Fitting a minibinder to a four-helix bundle

How does a binder cover a greasy patch when charged side chains crowd its edges? That is the problem posed by this four-helix bundle protein from Bacteroidota, where isoleucines and a methionine lie among lysines, arginines and a glutamate.

Target: MKQVFDLEERMANYSALVLSFCDSIQKTYAGSTIANQLTRSGISVALNYAEAQSAESRKDFVHKMKISLKESRESYMCLRIISKSSLQKSDEMLLNLLKETNELISILVKSIETAKRNLENGNK

Starting minibinder: DDDDDEDDKKAKSLFNLFEKAAEENKKDEIDKYFKKFLDLISDPDSDAVVDRLEDKYADKLADVLKYLKDN

The predicted pose of the binder on its target:
């Protein structure tokens, strides 16, 4: 288990942490507004990544990976706004999510760049 | 360049709608424009534009949410 480096599993774990964090956000209208958005975007990161692994073509793979990247960037922005508005109850969970979201964005950017380069070179 | 100006104009227009909806406490419009604004500035086709727009609007969005929290 500790030797499994499965990005799909990592992203599922990320979405679970997002859900747990969103439950802890202050229950005001502002807190609910951003928690609802972060819940949607954070889950979509993992769902779109998983769909990309079953893509029907390299072009379809790039498309679904770009959606996962977009959702990761939306999640990152929500987390930044939560921090700047002090809406979180757990600084530790917030900091962990900020770090993980940024790392997933970097991975997705590199994966998309590689896939686009292979598509241009006709590599299957 | 012209593409940057167009993205900036779209972001400013949509942010103004979001801010106005918040000032008027129109909850359905607040949620709609917040979602649309995040969709706009998180477009993955230009990482540099996304980074610039997110940095430009992070404090502004937080201010609107603090306004909603206080009111």
């Amino acid at each position: 288990m500790k030797q499994v480096f499965d990005l799909e599993e990592r992203m599922a774990n990320y979405s679970a942490l997002v859900l747990s964090f969103c439950d802890s956000i202050q229950k005001t209208y502002a807190g609910s507004t951003i928690a609802n958005q972060l819940t949607r975007s954070g889950i979509s990161v993992a769902l779109n990544y998983a769909e990309a692994q079953s893509a029907e073509s390299r072009k379809d793979f790039v498309h679904k990976m770009k959606i996962s990247l977009k959702e990761s960037r939306e999640s990152y922005m929500c987390l930044r706004i939560i921090s700047k508005s002090s809406l979180q109850k757990s600084d530790e969970m917030l900091l962990n999510l900020l770090k993980e979201t940024n790392e997933l964005i970097s991975i997705l950017v590199k994966s998309i760049e590689t896939a686009k380069r292979n598509l241009e070179n006709g590599n299957k | 360049d012209d593409d940057d100006d167009e993205d900036d104009k779209k972001a400013k227009s949509l942010f103004n709608l979001f801010e106005k909806a918040a000032e008027e406490n129109k909850k359905d419009e607040i949620d709609k424009y917040f979602k649309k604004f995040l969709d706009l500035i998180s477009d993955p086709d230009s990482d540099a534009v996304v980074d610039r727009l997110e940095d430009k609007y992070a404090d502004k969005l937080a201010d609107v949410l603090k306004y909603l929290k206080d009111n």

The binder faces the site with its second and third helices. Each step edits the parent sequence, the best design so far, and is compared with it. All structures and binding outcomes here are a model's predictions, and none is measured.

1. What do K27R, I30L, A58F and L61V do together? Lys27 and Ile30 touch the target's Tyr29, Ala58 its Met77 and Lys84, and Leu61 its Ile81. By the model, binding becomes less likely. Phe58 adds contacts with the target's Arg80 and Ile81, but binder Asp55 loses its salt bridge to Arg80. The ring may crowd that pair, though no edit is isolated.

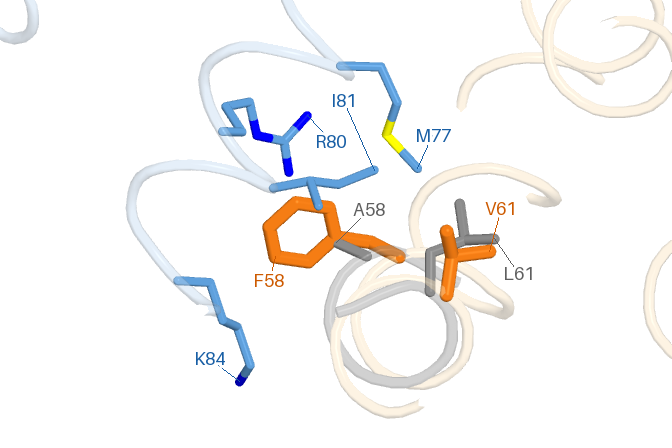
A58F and L61V beside the target's Met77, Arg80, Ile81 and Lys84, with old side chains gray, new ones orange and target residues blue. These views use one predicted model apiece and draw its polar contacts as dashes; a bond that most other predictions lack is treated as absent in the text.

2. How does L38M fare? Leu38, in helix 2, rests against the target's Gln37, Glu74 and Met77. The edited design is predicted to be less likely to bind. Met38 trades Glu74 for Ile81, and perhaps its flexible chain fits less snugly than branched leucine.

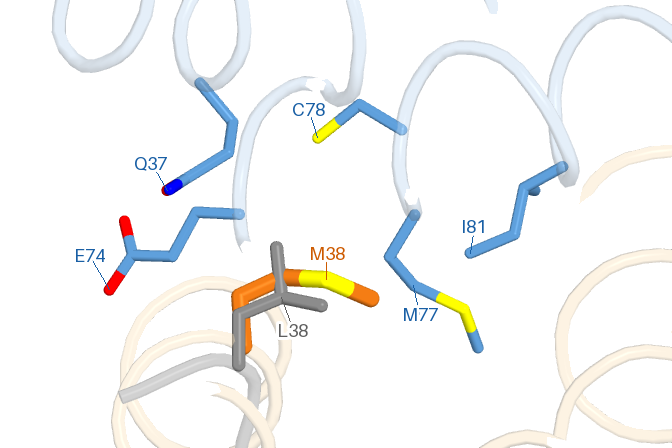
L38M with the target's Gln37, Glu74, Met77 and Ile81.

3. What about D31E, F34L, D39L and A62Q? Asp31 hydrogen-bonds to the target's Tyr29 and Thr33, and Phe34 covers its Thr33, Ile34, Gln37 and Ile81. Asp39 pairs with its Lys70, while Ala62 meets its Lys84 and Ser85. The model finds binding far less likely. It cannot place the binder reliably, so there are no contacts to explain why.

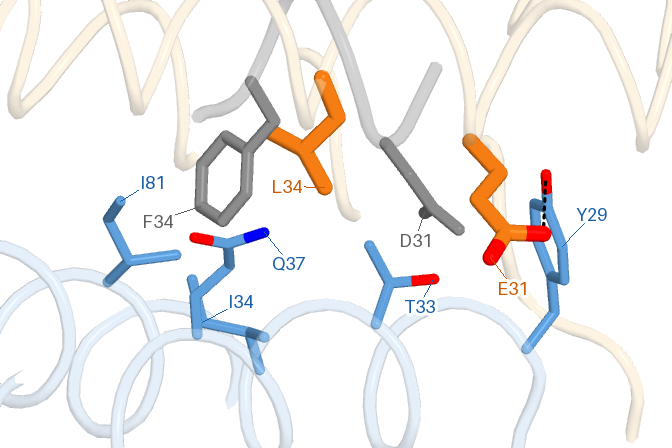
F34L and D31E near the target's Tyr29, Thr33, Ile34, Gln37 and Ile81.

4. What happens with F34R alone? The binder's Phe34 ring lies across the target's Thr33, Ile34, Gln37 and Ile81. Predicted binding becomes far less likely. Arg34 makes only a hydrogen bond to Gln37, probably because a charged group is a poor cover for two isoleucines.

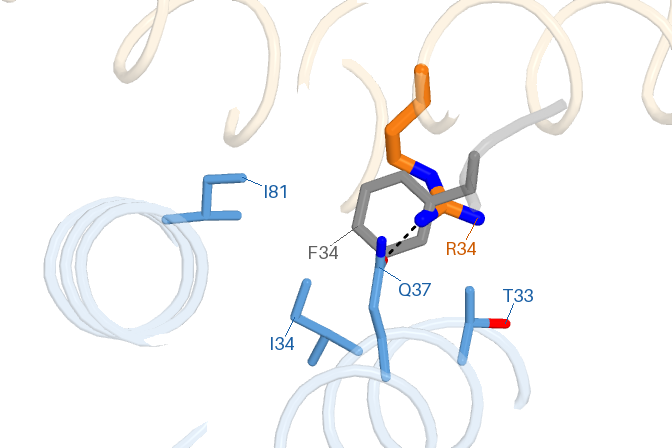
F34R facing the target's Thr33, Ile34, Gln37 and Ile81.

5. Where do K27R, L38V, A58R and K66H lead? Lys27 touches the target's Tyr29, Leu38 its Gln37, Glu74 and Met77, Ala58 its Met77 and Lys84, and Lys66 its Ser85. This design is far less likely to bind, by the model. Val38 and Arg58 both lose Met77, and Arg58 sits near the target's positive Arg80 and Lys84. Lost packing and repulsion may both contribute.

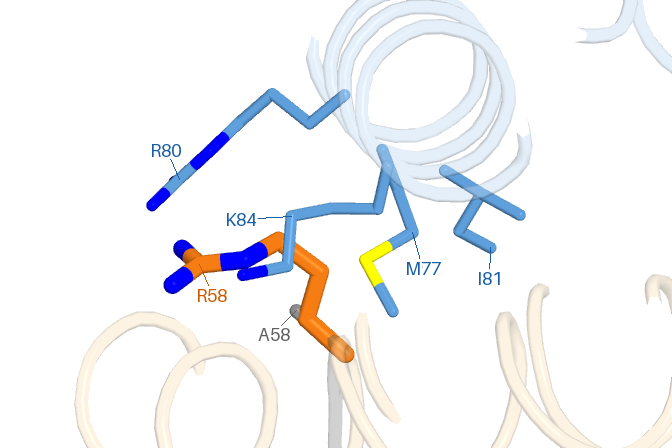
A58R among the target's Met77, Arg80, Ile81 and Lys84.

6. What comes of P44L and D55S? Pro44, in the loop between the helices, touches the target's Lys66 and Leu69, and Asp55 pairs with its Arg80. The model rates binding less likely. Leu44 instead makes a backbone hydrogen bond to the target's Arg73, and Ser55 only grazes Arg80. The missing salt bridge or an altered loop could be responsible.

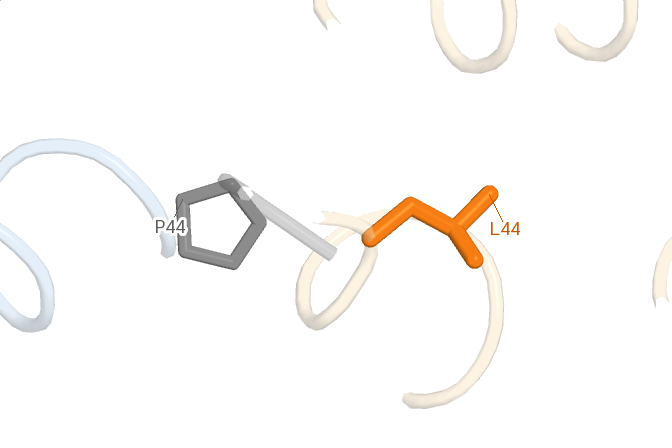
P44L with the old binder laid onto the new pose, and no target residue close enough to draw.

7. How does the site respond to F34E and L61M? Phe34 and Leu61 both touch the target's Ile81, with the ring also covering its Thr33, Ile34 and Gln37. Binding is far less likely in the prediction. Met61 keeps Ile81, but Glu34 holds only Gln37. The parallel with step 4 suggests that either charge is unwelcome at binder position 34.

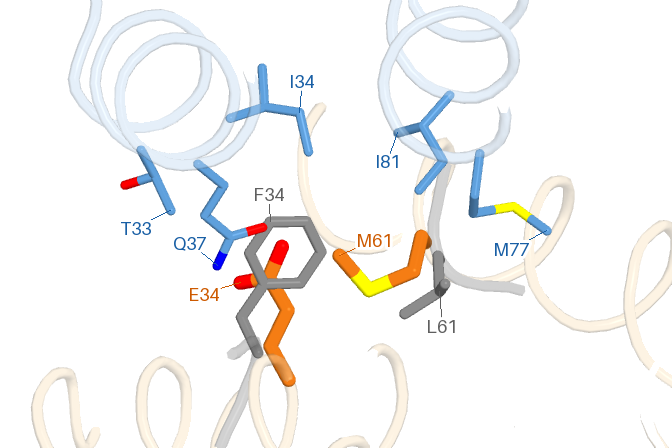
F34E and L61M by the target's Thr33, Ile34, Gln37, Met77 and Ile81.

8. What does I41Y change? Ile41, late in helix 2, leans on the target's Met77. The model makes this variant far less likely to bind. Tyr41 still touches Met77, but binder Leu38 loses it and binder Leu65 loses the target's Ile34. The bulky ring plausibly disturbs the surrounding packing.

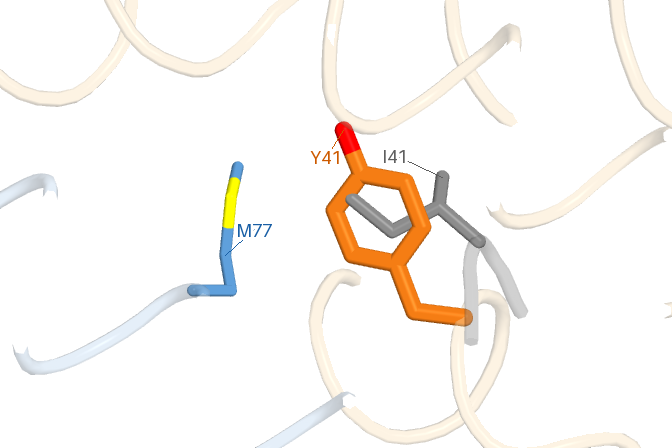
I41Y next to the target's Met77.

9. And S42Y with L65F? Ser42 touches the target's Glu74, and Leu65 its Ile34 and Ile81. The pair is more likely to bind, by the model, and is carried forward. Tyr42 spans the target's Arg73, Glu74 and Met77, while Phe65 adds its Ala30, Thr33 and Leu87. Broader nonpolar coverage may explain the gain, though either ring could supply it.

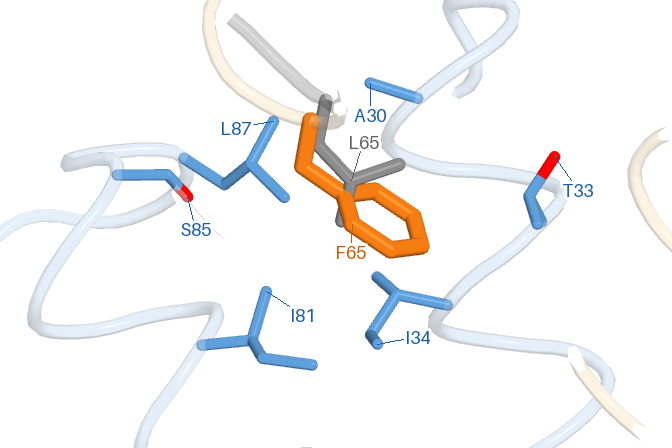
L65F with the target's Ala30, Thr33, Ile34, Ile81 and Leu87.

10. What follows from Y42R and A58D? Tyr42 lies against the target's Arg73, Glu74 and Met77, and Ala58 also touches Met77. Predicted binding is far less likely. No dependable pose emerges, so it is only a guess that placing two charges near that methionine does the harm.

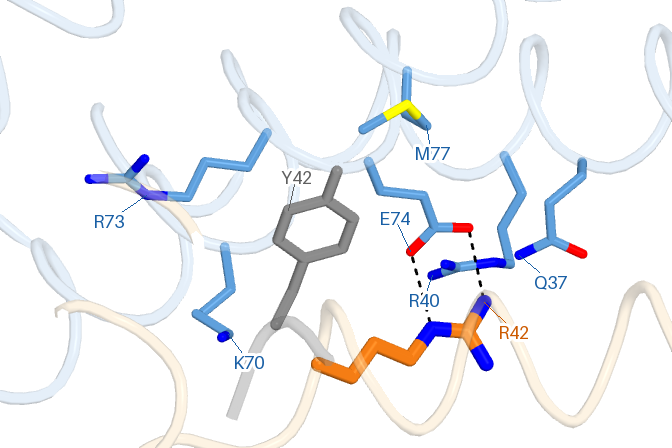
Y42R near the target's Lys70, Arg73, Glu74 and Met77.

11. How does E54M play out? In the current parent sequence, Glu54 of helix 3 forms a salt bridge with the target's Arg80. The edit leaves the design less likely to bind, by the model. Met54 settles against the target's Tyr76 and Met77, which in this setting may not repay the lost charge pair.

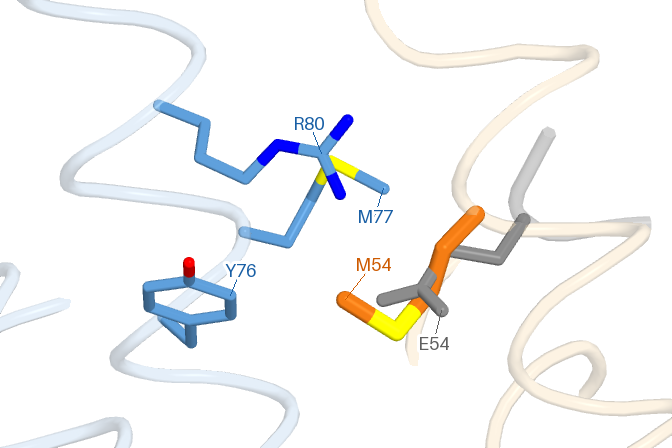
E54M beside the target's Tyr76, Met77 and Arg80.

12. What is the effect of D43E? Asp43, at the end of helix 2, has no lasting contact with the target. The model finds binding more likely, and the edit joins the parent sequence. Glu43 just brushes the target's Lys70, while binder Asp47 regains a salt bridge with its Arg73. A longer reach toward the lysine may help, but so faint a contact explains little.

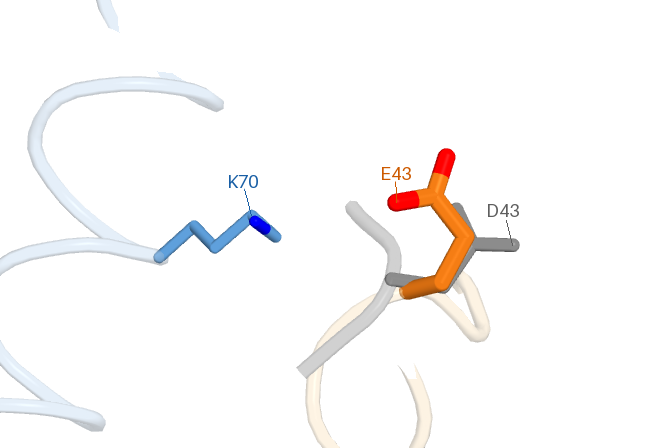
D43E and the target's Lys70.

13. What do D39S, Y42G, D47Q and E54M bring? Asp39 and Asp47 pair with the target's Lys70 and Arg73, but also sit near its negative Glu74 and Glu113, respectively. Tyr42 spreads over its Lys70, Arg73, Glu74 and Met77, and Glu54 now touches Met77. The set is more likely to bind, by the model, and all four edits are kept. Ser39 hydrogen-bonds to Lys70, Gln47 and the Gly42 backbone bond to Arg73, and Met54 lies on Arg73, Tyr76 and Met77. Neutral partners may satisfy the positive groups with less repulsion. Unlike in step 11, Met54 displaces no salt bridge, and binder Asp55 picks up Arg80.

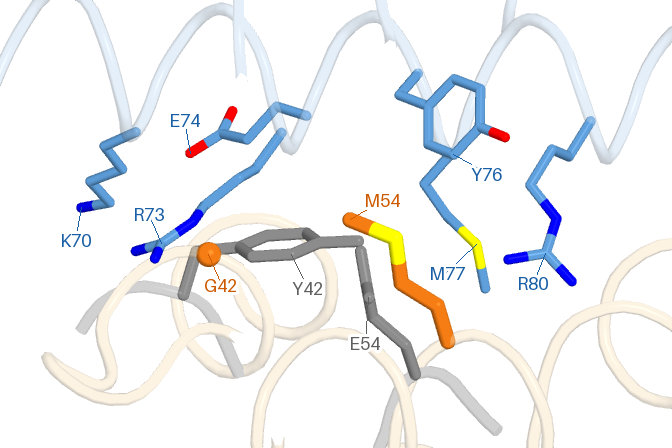
Y42G and E54M with the target's Lys70, Arg73, Glu74, Tyr76, Met77 and Arg80.

14. How do M54D and A58L compare? Met54 touches the target's Arg73, Tyr76 and Met77, and Ala58 its Met77 and Lys84. Predicted binding is about as likely as before, so the parent sequence stays. Asp54 takes over the Arg80 salt bridge from binder Asp55, and Leu58 adds the target's Arg80 and Ile81. Gains and losses may cancel.

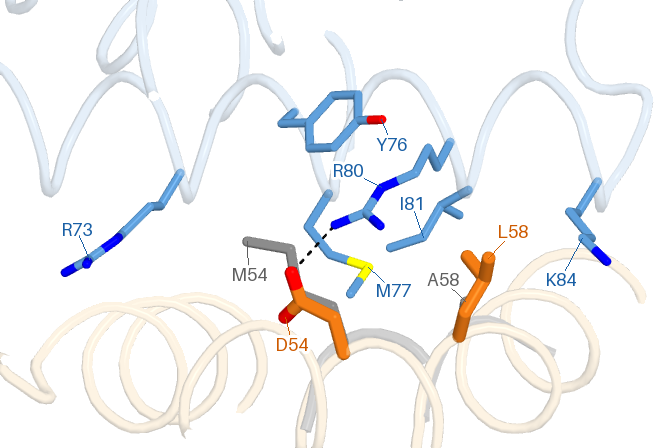
A58L and M54D along the target's Arg73, Tyr76, Met77, Arg80, Ile81 and Lys84.

15. What about I30L and K66A? Ile30 rests on the target's Tyr29, and the binder's Lys66 on its Ser85. The model sees no real difference, and neither edit is kept. Leu30 adds the target's Thr33, while Ala66 hardly reaches Ser85. Both positions probably lie at a forgiving edge.

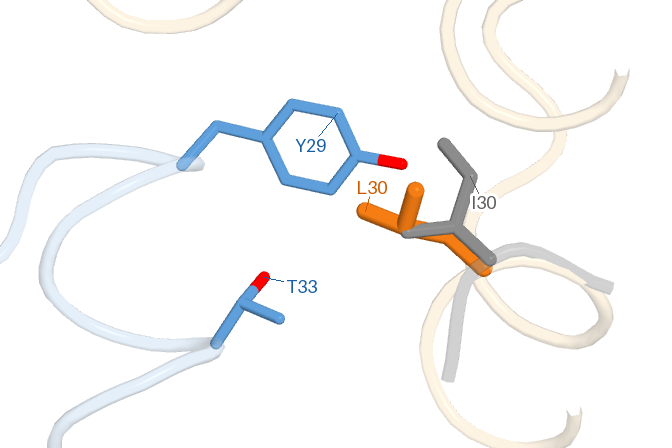
I30L beside the target's Tyr29 and Thr33.

16. Where do F34I, P44A, M54S and K69Q leave the design? Phe34 covers the target's Ile34, Gln37 and Ile81, the Pro44 backbone bonds to its Arg73, Met54 touches its Arg73, Tyr76 and Met77, and Lys69 meets its Ser85 and Leu87. Binding is about equally likely, by the model, and the parent sequence stands. Binder Ile34 and Ser54 make little contact, Ala44 keeps the backbone bond, and Gln69 hydrogen-bonds to the target's Gln26 and Thr28. Those new bonds may offset the lost packing.

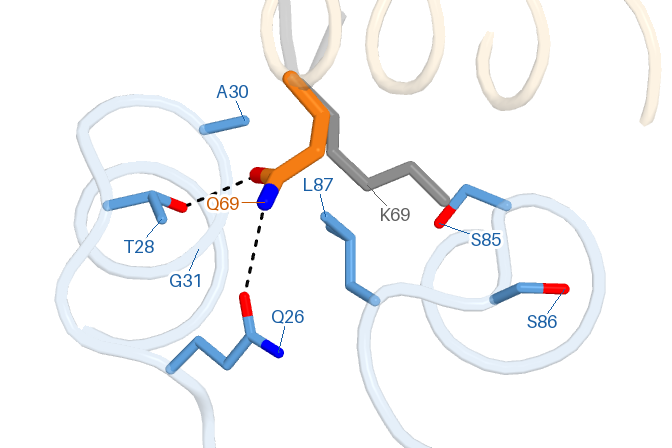
K69Q with the target's Gln26, Thr28, Ser85 and Leu87.

The best design comes from step 13 and carries D39S, S42G, D43E, D47Q, E54M and L65F. The model places it confidently and finds it far more likely to bind than the start.

Final minibinder: DDDDDEDDKKAKSLFNLFEKAAEENKKDEIDKYFKKFLSLIGEPDSQAVVDRLMDKYADKLADVFKYLKDN

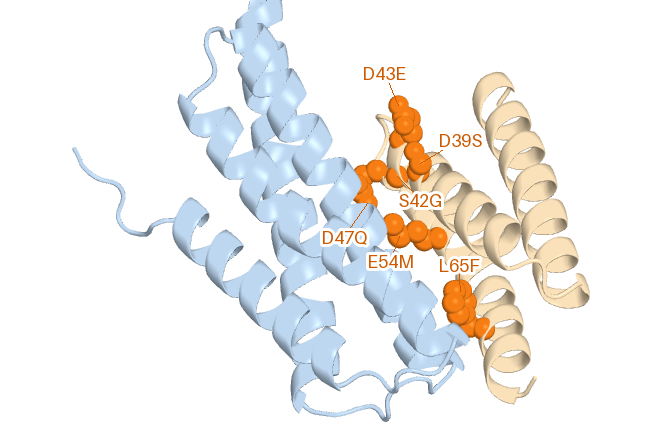
The whole final complex, with the target pale blue, the binder pale orange and side chains that differ from the start as orange spheres.

So what does this target want? The predictions favor nonpolar side chains over its Ile34, Met77 and Ile81, supplied by binder Phe34, Leu38, Ile41, Ala58, Leu61 and Phe65, with the last also reaching the target's Leu87. At binder position 34, isoleucine is tolerated in one combination, while both charged variants fare badly. Position 54 accepts several chemistries, depending on its neighbors.

Around the rim, the predictions favor binder acids at 43, 45, 55 and 59, facing the target's Lys70, Lys66, Arg80 and Lys84. Where the target has acids nearby, they favor neutral Ser39 and Gln47, tested only as a group with Gly42 and Met54. They argue against charge at binder position 34, methionine at 38 and tyrosine at 41, and less directly against charge at 58.